The target is the TonB-dependent receptor plug domain-containing protein of Arsenicibacter rosenii, possibly just one domain of it.

Target sequence: MPAYLMVVDGKVMTMDEVKKNKAIDPNTIERVDVRKNEPALVLAYGPEAANGVVFVTLKKTAVVKKDPGK

Starting antibody Fv, with each chain numbered sequentially: VH: EVQLVESGGGLVQPGGSLRLSCAASGFTLSDYDIHWVRQAPGKGLEWVAKIYTGGGSTYYADSVKGRFTISADTSKNTAYLQMNSLRAEDTAVYYCSRLDFINGIFILKYWGQGTLVTVSS VL: DIQMTQSPSSLSASVGDRVTITCRASQDIGYGLAWYQQKPGKAPKLLIYSADDLQSGVPSRFSGSRSGTDFTLTISSLQPEDFATYYCQQQSSPYPYTFGQGTKVEIK

In silico complex, binder last:
């Protein structure tokens, strides 16, 4: 299965970054918006968006988790 | 192999209490959200509660807030649902499920076989 | 909360039939919809996520589609093992997750 591009509060992330680092605590998510089959996504985000984009909106007080060891 | 096994269901009178267990194997509980979903006899699925066992954060459906408490013991790799002030409408099969991340989407993929709670006089 | 209205509540069909089940969301959820299959006495089994992505190991006769807030599960040629109840679930707002009321597919 091709991977979606993930955009968390406007920040583009790869699926590997999210999986490896547990960058998104599901409890911090306000909304998930899955977009597919929109040519404008590739125009806006490049060819990595060809299979679709997952837009994540976090709760106002939440932050995206990053790899703590970076 | 990922497995979830619910236990602790049974017959209880209205106003009573019961504690359900969700024993996890094949993965480390603290790495995942565990959700409880229930199904009244002959009815559909209703989400009940969740815990992120690594951070201890919890969330409850309005129908159970103040009566149910979700918790976990990571040393036993087990999540719990403490149910107090039980009502007839809480009669259901209770499933626990692990929230997985698949291709950018969080989804309830792995489910236990359920444990029946019957609240009856 | 996002409400999911599923139809029909039940249907009867024969082996080999094409079966369609629909689910409507009360608000825009994008492609954020999953389909589950449940057989009596068993837990739900994930079939489709993100409206049209088939879960690994699920037969290709199952497919999903979206038109706005309307979602369809299609079984192209019904098999004996497909007699079950099917549920949609919205994936857009996680607290609470909400499900359709289910569609029971019965042998004719």
């Amino acid at each position: 299965m091709p991977a979606y591009l993930m955009v968390v509060d406007g920040k583009v992330m790869t699926m590997d970054e999210v999986k490896k680092n547990k960058a998104i605590d599901p409890n911090t998510i306000e909304r998930v918006d899955v977009r597919k089959n929109e040519p404008a996504l590739v125009l806006a985000y490049g060819p990595e968006a060809a299979n679709g984009v997952v837009f994540v909106t976090l709760k106002k007080t939440a932050v995206v988790k990053k790899d703590p060891g970076k | 192999e990922v497995q979830l096994v619910e236990s602790g269901g049974g017959l209880v009178q209205p106003g009573g209490s019961l504690r359900l267990s969700c024993a996890a194997s094949g993965f480390t509980l603290s790495d995942y959200d565990i959700h409880w979903v229930r199904q009244a006899p002959g009815k559909g699925l209703e989400w009940v509660a969740k815990i992120y066992t690594g951070g201890g954060s919890t969330y409850y459906a309005d129908s159970v807030k103040g009566r149910f408490t979700i918790s976990a013991d990571t040393s036993k790799n087990t999540a719990y649902l403490q149910m107090n002030s039980l009502r007839a409408e809480d009669t259901a099969v209770y499933y626990c499920s692990r929230l997985d991340f698949i291709n950018g989407i969080f989804i309830l993929k792995y489910w236990g076989q359920g444990t029946l709670v019957t609240v009856s006089s | 909360d996002i409400q999911m209205t599923q139809s029909p509540s039940s249907l009867s069909a024969s082996v080999g039939d094409r079966v369609t089940i629909t689910c409507r969301a009360s608000q825009d959820i994008g492609y954020g919809l999953a389909w589950y299959q449940q057989k009596p006495g068993k837990a739900p089994k994930l079939l489709i996520y993100s409206a049209d992505d088939l879960q690994s190991g699920v037969p290709s006769r199952f497919s999903g589609s979206r038109s706005g807030t309307d979602f369809t599960l299609t079984i192209s040629s019904l098999q004996p093992e497909d007699f079950a109840t099917y549920y949609c679930q919205q994936q857009s707002s996680p607290y609470p997750y909400t499900f359709g009321q289910g569609t029971k597919v019965e042998i004719k």

All structures and binding effects described here are computed, and none has been measured.

## Step 1: heavy 106, light 52 and 95

Carrying heavy phenylalanine 106 to leucine, light aspartate 52 to tyrosine and light tyrosine 95 to proline, the binder is predicted to be weaker than the running best, here the starting design. Originally, heavy Phe106 rests against target Ile24, Pro26 and Ile29, light Asp52 forms a salt bridge with target Lys36, and light Tyr95 lies against target Pro26 and Asn27. The variant cannot be placed reliably, so we cannot tell which change matters. All three are dropped.

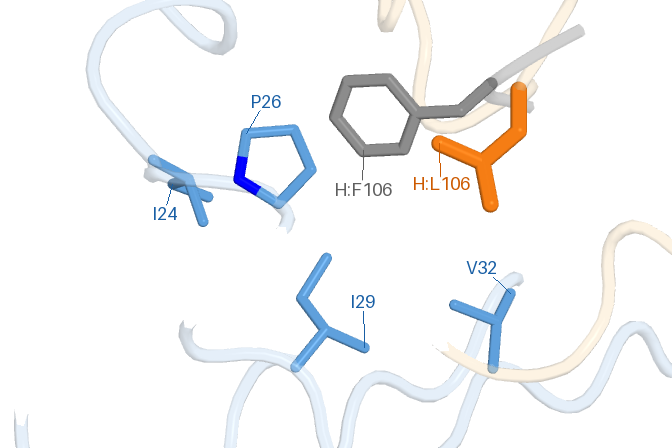
Heavy phenylalanine 106 to leucine near target Ile24, Pro26, Ile29 and Val32, with the old side chain gray, the new one orange and target residues blue. Dashes in these pictures mark polar contacts in a single prediction; only those that persist from model to model count as bonds in the text.

## Step 2: light 52 and 94

With light aspartate 52 to glutamate and light proline 94 to valine, the variant performs on par with the running best in the prediction. Light Glu52 keeps the charge but loses the salt bridge, only grazing target Lys36 and Asn37. Light Val94 covers target Ile29 as proline does, while heavy Ile105 loses contact with target Val54. That salt bridge seems dispensable. Neither change is kept.

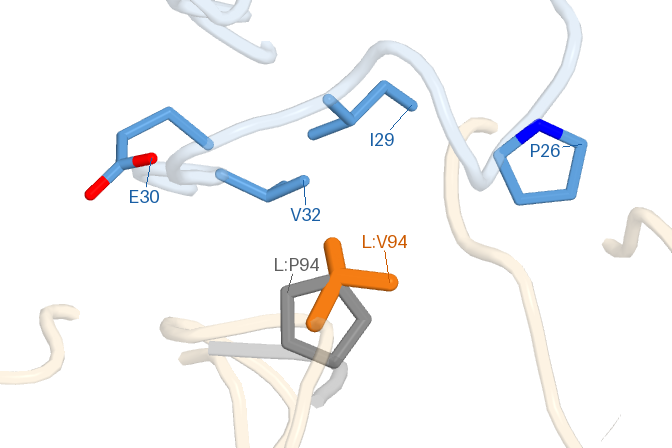
Light proline 94 to valine, with target Pro26, Ile29, Glu30 and Val32.

## Step 3: heavy 59

If heavy tyrosine 59 to arginine is engineered into this binder, the target is expected to find it a much tighter partner. The tyrosine hardly reaches target Asn27, whereas the long, flexible arginine lies against it and makes a hydrogen bond. This plausibly outweighs both the nearby positive charge of target Lys59 and the contact that heavy Asp33 loses with target Pro26. Heavy Arg59 joins the running best.

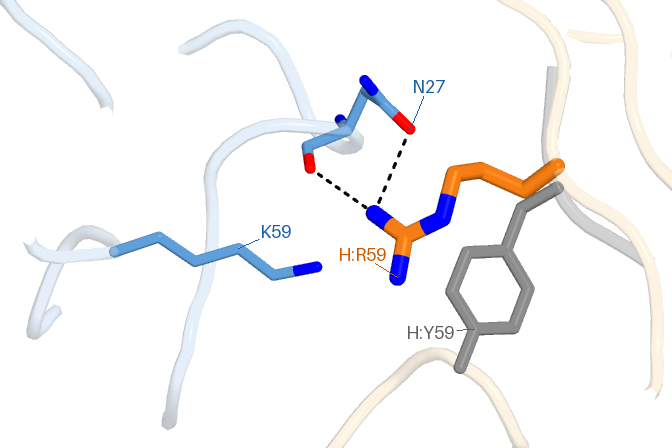
Heavy tyrosine 59 to arginine, with target Asn27 and Lys59.

## Step 4: heavy 59, 102 and 105

With heavy arginine 59 to lysine, heavy isoleucine 102 to glycine and heavy isoleucine 105 to valine, the modelled interaction suffers. Heavy Lys59 stays near the like charge of target Lys59 but loses the contacts with target Asn27. Heavy 102 has no lasting contact either way, and the shorter heavy Val105 only brushes target Val34, where isoleucine sits snugly. Elsewhere, heavy Phe101 leaves target Met15, and light Ser50 gains a hydrogen bond to target Tyr4. Several losses could contribute, and the changes are discarded.

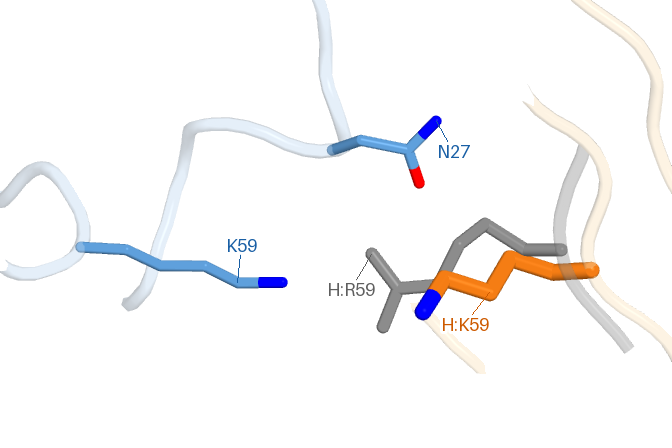
Heavy arginine 59 to lysine, with target Asn27 and Lys59.

## Step 5: light 32 and 53

Carrying light glycine 32 to asparagine and light aspartate 53 to proline, the binder is predicted to be far weaker than the running best. Light Gly32 just touches target Val34, while light Asp53 hydrogen-bonds to target Tyr4 and pairs with target Lys36. No dependable binding mode emerges for the variant. Proline cannot make those side-chain bonds, and asparagine may crowd the glycine's space, but these are inferences. We keep neither.

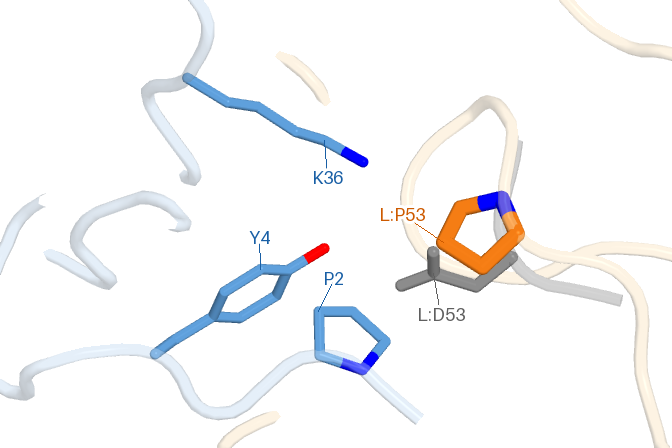
Light aspartate 53 to proline, with target Pro2, Tyr4 and Lys36.

## Step 6: light 30 and 52

The variant with light glycine 30 to leucine and light aspartate 52 to asparagine performs about as well as the running best in the model. Glycine skims target Asp33 and Val34, whereas leucine settles against target Asp33 and Arg35. Light Asn52 replaces the salt bridge to target Lys36 with a hydrogen bond. The effects may cancel, or both may be small. The running best stands.

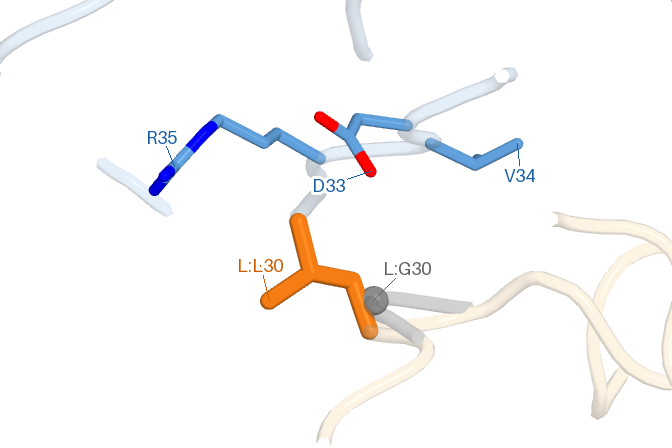
Light glycine 30 to leucine, with target Asp33, Val34 and Arg35.

## Step 7: heavy 101 and light 52

Given heavy phenylalanine 101 to tryptophan and light aspartate 52 to asparagine, the target is expected to find the binder a looser partner. The larger ring keeps target Met15 and Val18, adds target Met6 and Ile24, and gives up target Lys19. Light Asn52 again hydrogen-bonds to target Lys36, and heavy Asp33 and Tyr52 gain contact with target Pro26 and Asp25, respectively. Step 6 tolerates the asparagine, so suspicion falls on the tryptophan, though the contacts do not explain the loss. Both are dropped.

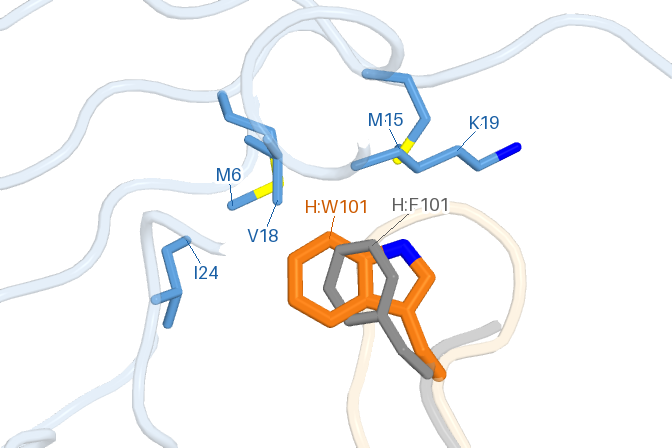
Heavy phenylalanine 101 to tryptophan, with target Met6, Met15, Val18, Lys19 and Ile24.

## Step 8: heavy 57 and light 91

With heavy serine 57 to arginine and light glutamine 91 to aspartate, the computed interaction benefits. Heavy Arg57 preserves the serine's contact with target Asn27 and adds a salt bridge to target Asp25. Light 91 is only marginally in touch with target Val32, before and after. The new charge pair is an attractive explanation, but this step cannot separate the changes. Both are carried forward.

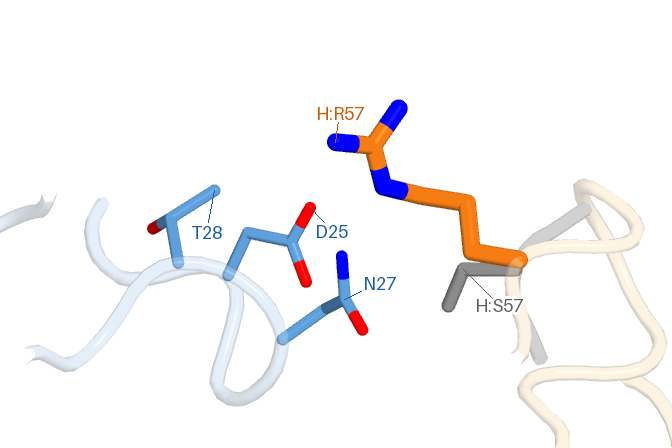
Heavy serine 57 to arginine, with target Asp25, Asn27 and Thr28.

## Step 9: heavy 99 and 106, light 94

Carrying heavy leucine 99 to tyrosine, heavy phenylalanine 106 to leucine and light proline 94 to tyrosine, the binder is predicted to be much weaker than the running best. It docks differently. Heavy 99 moves from target Pro26 to Val34, and heavy 106 leaves target Ile24, Pro26 and Ile29 for Tyr4, Val34 and Val54. Light 94 abandons target Ile29 and grazes Lys36. Heavy Arg59 loses its hydrogen bonds to target Asn27, and heavy Phe101 trades target Lys19 for Ile24. Resizing these side chains together probably spoils the fit around target Pro26. None is retained.

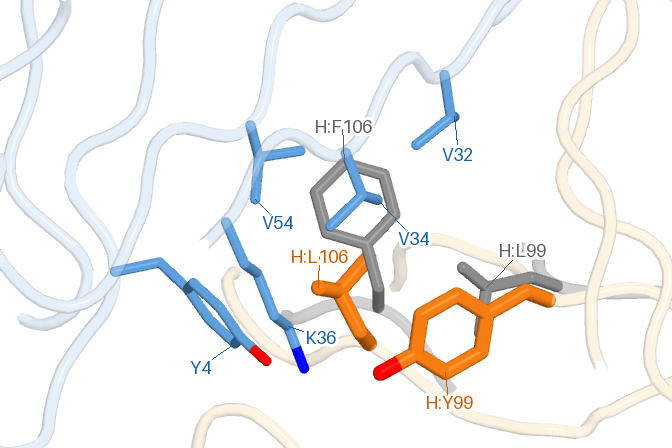
Heavy phenylalanine 106 to leucine and leucine 99 to tyrosine, with the old binder laid onto the new pose and target Tyr4, Val32, Val34, Lys36 and Val54 drawn.

## Step 10: heavy 103, light 53 and 95

With heavy asparagine 103 to serine, light aspartate 53 to isoleucine and light tyrosine 95 to arginine, the variant performs far worse than the running best in the prediction. All three original residues make hydrogen bonds: heavy Asn103 to the backbone of target Pro2, light Asp53 to target Tyr4, and light Tyr95 to the backbone of target Pro26. The variant's position is too uncertain to show what survives, though isoleucine cannot pair with target Lys36 as aspartate does. We discard the set.

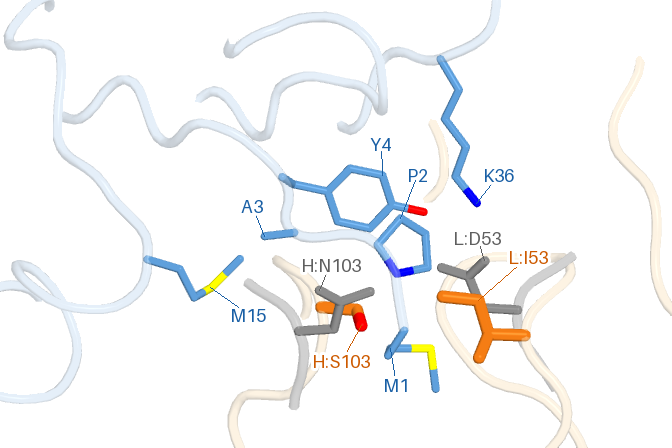
Heavy asparagine 103 to serine and light aspartate 53 to isoleucine, laid onto the earlier design's pose, with target Met1, Pro2, Ala3, Tyr4, Met15 and Lys36.

## Step 11: heavy 50

If heavy lysine 50 to threonine is introduced, the target is expected to find the binder a far looser partner. The lysine hydrogen-bonds to target Asn27, and with threonine the model finds no convincing complex. This lone change shows that the position matters, presumably because threonine is too short to reach. Heavy Lys50 stays.

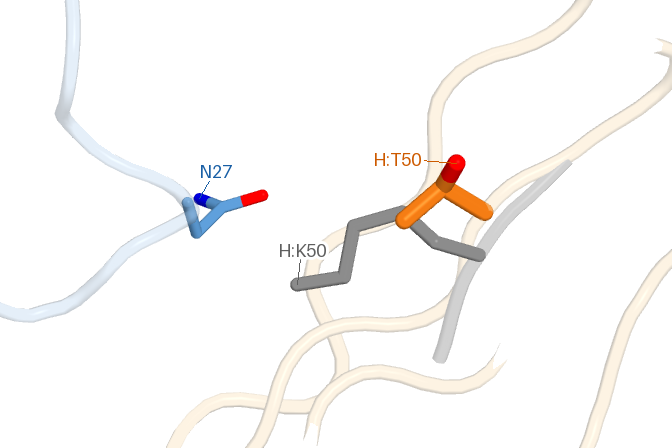
Heavy lysine 50 to threonine, laid onto the earlier design's pose, with target Asn27.

## Step 12: light 92

The predicted interaction is essentially unaffected by light serine 92 to alanine. Serine bonds to the backbone of target Val32 through both its own backbone and its hydroxyl. Alanine keeps the backbone bond and leans on target Arg31, while heavy Asn103 loses its bond to target Pro2. The hydroxyl therefore looks optional, but with no gain we keep serine.

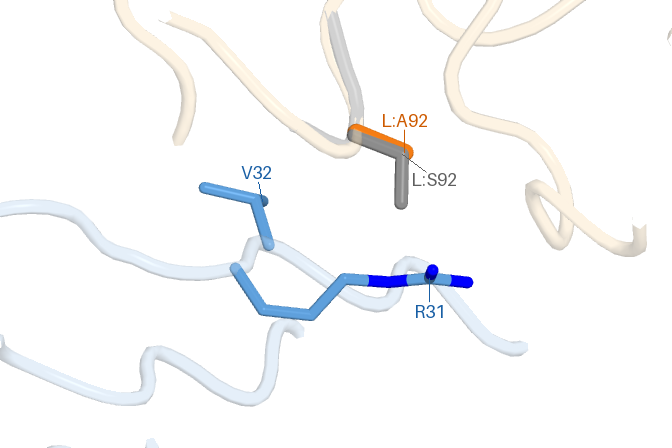
Light serine 92 to alanine, with target Arg31 and Val32.

## Step 13: light 31

Carrying light tyrosine 31 to valine, the binder is predicted to be far weaker than the running best. The tyrosine pairs backbone to backbone with target Val34, lies across Val34 and Lys36, and hydrogen-bonds to target Asn37. The valine variant has no trustworthy placement. Valine could in principle keep the backbone bond, so the missing ring and hydroxyl are the likely cause. Light Tyr31 stays.

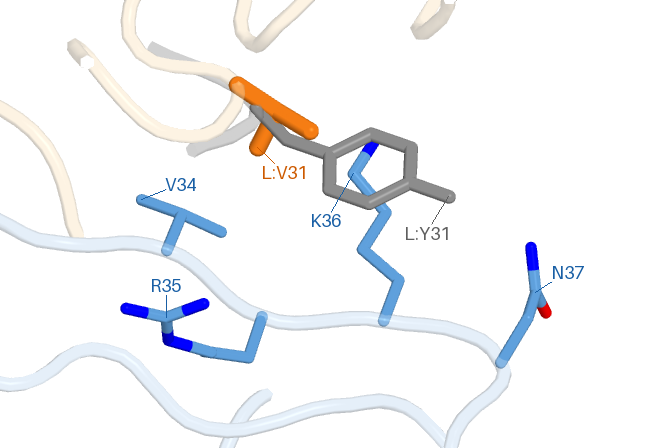
Light tyrosine 31 to valine, with target Val34, Arg35, Lys36 and Asn37.

## Step 14: heavy 33, light 30 and 49

With heavy aspartate 33 to asparagine, light glycine 30 to alanine and light tyrosine 49 to isoleucine, the variant is predicted to outperform the running best. Heavy 33 stays at the fringe of target Pro26 but sheds a negative charge that, in the starting design, lies near target Asp25. Light Ala30 firms up the contact with target Asp33. Light Ile49, a framework residue, nestles against target Met1, which tyrosine scarcely meets. Light Asp53 also gains contact with target Pro2, and light Ser92 a hydrogen bond to target Arg31. No single change can take the credit, and all three go forward.

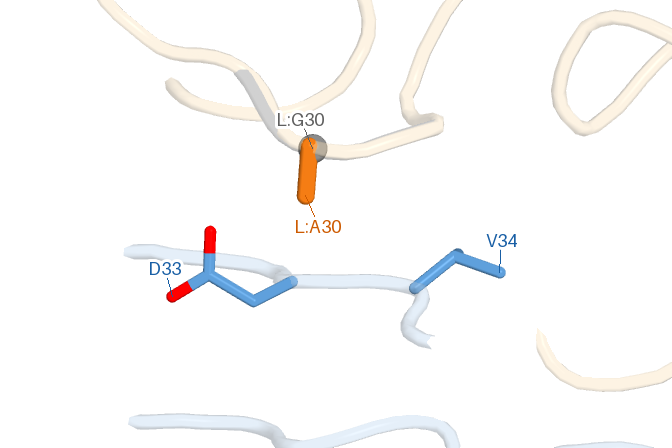
Light glycine 30 to alanine, with target Asp33 and Val34.

## Step 15: heavy 57 and 59, light 30

Given heavy arginine 57 to serine, heavy arginine 59 to tyrosine and light alanine 30 to tyrosine, the target is expected to find the binder a more or less unchanged partner. Heavy Ser57 loses the salt bridge to target Asp25. Heavy Tyr59 hydrogen-bonds to target Lys59 instead of the Asn27 backbone, and light Tyr95 slips off target Pro26 and Asn27. Light Tyr30 extends from target Asp33 to Arg35. That added contact and the relief of repulsion at target Lys59 may offset the losses, so the arginines' value seems to depend on context. The running best stands.

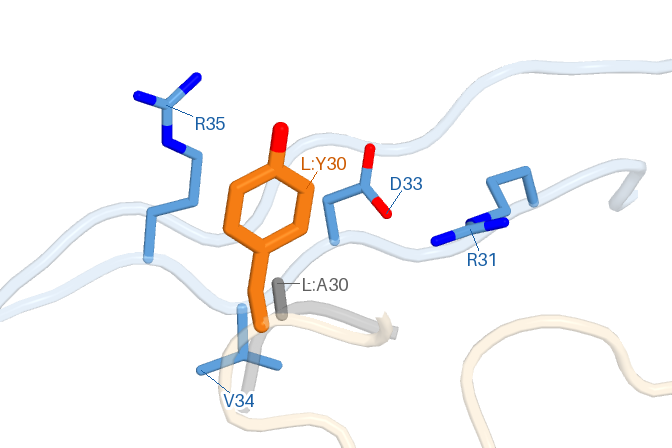
Light alanine 30 to tyrosine, with target Arg31, Asp33, Val34 and Arg35.

## Step 16: heavy 104 and 106

With heavy glycine 104 to lysine and heavy phenylalanine 106 to methionine, the modelled interaction suffers greatly. Heavy Gly104 lies at the edge of target Met6, Met15 and Val54, a nonpolar spot that probably suits a long, charged side chain poorly. Methionine also lacks the ring that covers target Ile24, Pro26 and Ile29. The variant's docking is unresolved, so either or both may be responsible. Neither is kept.

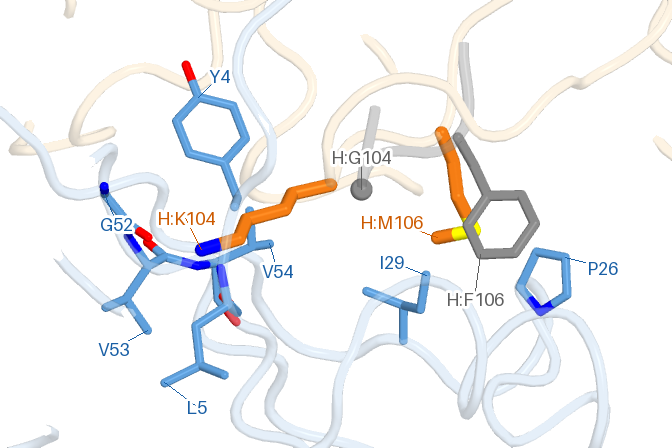
Heavy phenylalanine 106 to methionine and glycine 104 to lysine, laid onto the earlier design's pose, with target Tyr4, Leu5, Pro26, Ile29, Gly52, Val53 and Val54.

## Step 17: light 30, 49 and 53

Carrying light alanine 30 to tyrosine, light isoleucine 49 to tyrosine and light aspartate 53 to asparagine, the binder is predicted to be little different from the running best. Light Tyr30 again adds target Arg35, while light Tyr49 lets go of target Met1. Light Asn53 no longer touches target Met1 and Pro2, but hydrogen-bonds to both Tyr4 and Lys36. Compared with proline and isoleucine earlier, this suggests that hydrogen bonding matters more here than charge. The changes are not adopted.

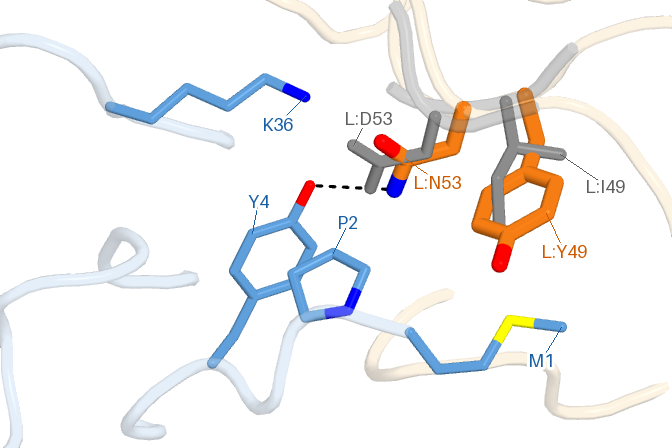
Light aspartate 53 to asparagine and isoleucine 49 to tyrosine, with target Met1, Pro2, Tyr4 and Lys36.

## Step 18: heavy 106

The heavy phenylalanine 106 to leucine variant performs far worse than the running best in the prediction. Leucine still meets target Pro26 and Ile29 but no longer reaches Ile24. Heavy Arg59 loses its bond to the target Asn27 backbone, and light Asp53 its contact with target Pro2. New contacts from heavy Asn33 to target Pro26 and heavy Ile105 to target Val34 do not compensate. This isolated change suggests that the patch needs a broad ring, consistent with steps 1, 9 and 16. Heavy Phe106 stays.

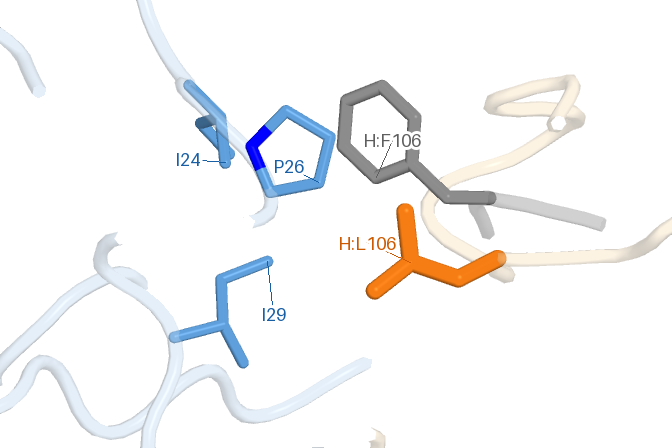
Heavy phenylalanine 106 to leucine, with target Ile24, Pro26 and Ile29.

## What the predictions favor

The overall best is the design from step 14, which has a confidently modelled interface and is predicted to bind far better than the start. It carries heavy Asn33, Arg57 and Arg59, and light Ala30, Ile49 and Asp91.

Final sequence: VH: EVQLVESGGGLVQPGGSLRLSCAASGFTLSDYNIHWVRQAPGKGLEWVAKIYTGGGRTRYADSVKGRFTISADTSKNTAYLQMNSLRAEDTAVYYCSRLDFINGIFILKYWGQGTLVTVSS VL: DIQMTQSPSSLSASVGDRVTITCRASQDIAYGLAWYQQKPGKAPKLLIISADDLQSGVPSRFSGSRSGTDFTLTISSLQPEDFATYYCQQDSSPYPYTFGQGTKVEIK

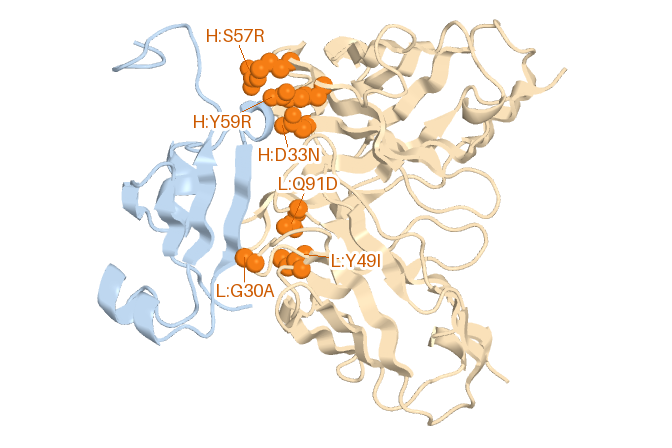
The whole final complex, with the target pale blue, the binder pale orange and side chains that differ from the start as orange spheres.

The clearest preferences come from single changes. The predictions favor phenylalanine at heavy 106 over target Ile24, Pro26 and Ile29, tyrosine at light 31 along target Val34, Lys36 and Asn37, and lysine at heavy 50 reaching target Asn27. Arginine at heavy 59 also engages target Asn27, and arginine at heavy 57 complements target Asp25, although one combination does as well without them.

Grouped changes give weaker support for phenylalanine at heavy 101 on the surface around target Met15 and Val18, a hydrogen-bonding aspartate or asparagine at light 53 facing target Tyr4 and Lys36, and keeping heavy Leu99 and light Tyr95 against target Pro26. Light 30, 52 and 92 appear more forgiving, and light 94 seems to accept valine as well as proline.

Above all, the predictions favor leaving heavy Phe106, heavy Lys50 and light Tyr31 at full size. More tentatively, avoid lysine at heavy 104, tryptophan at heavy 101 and a nonpolar side chain at light 53.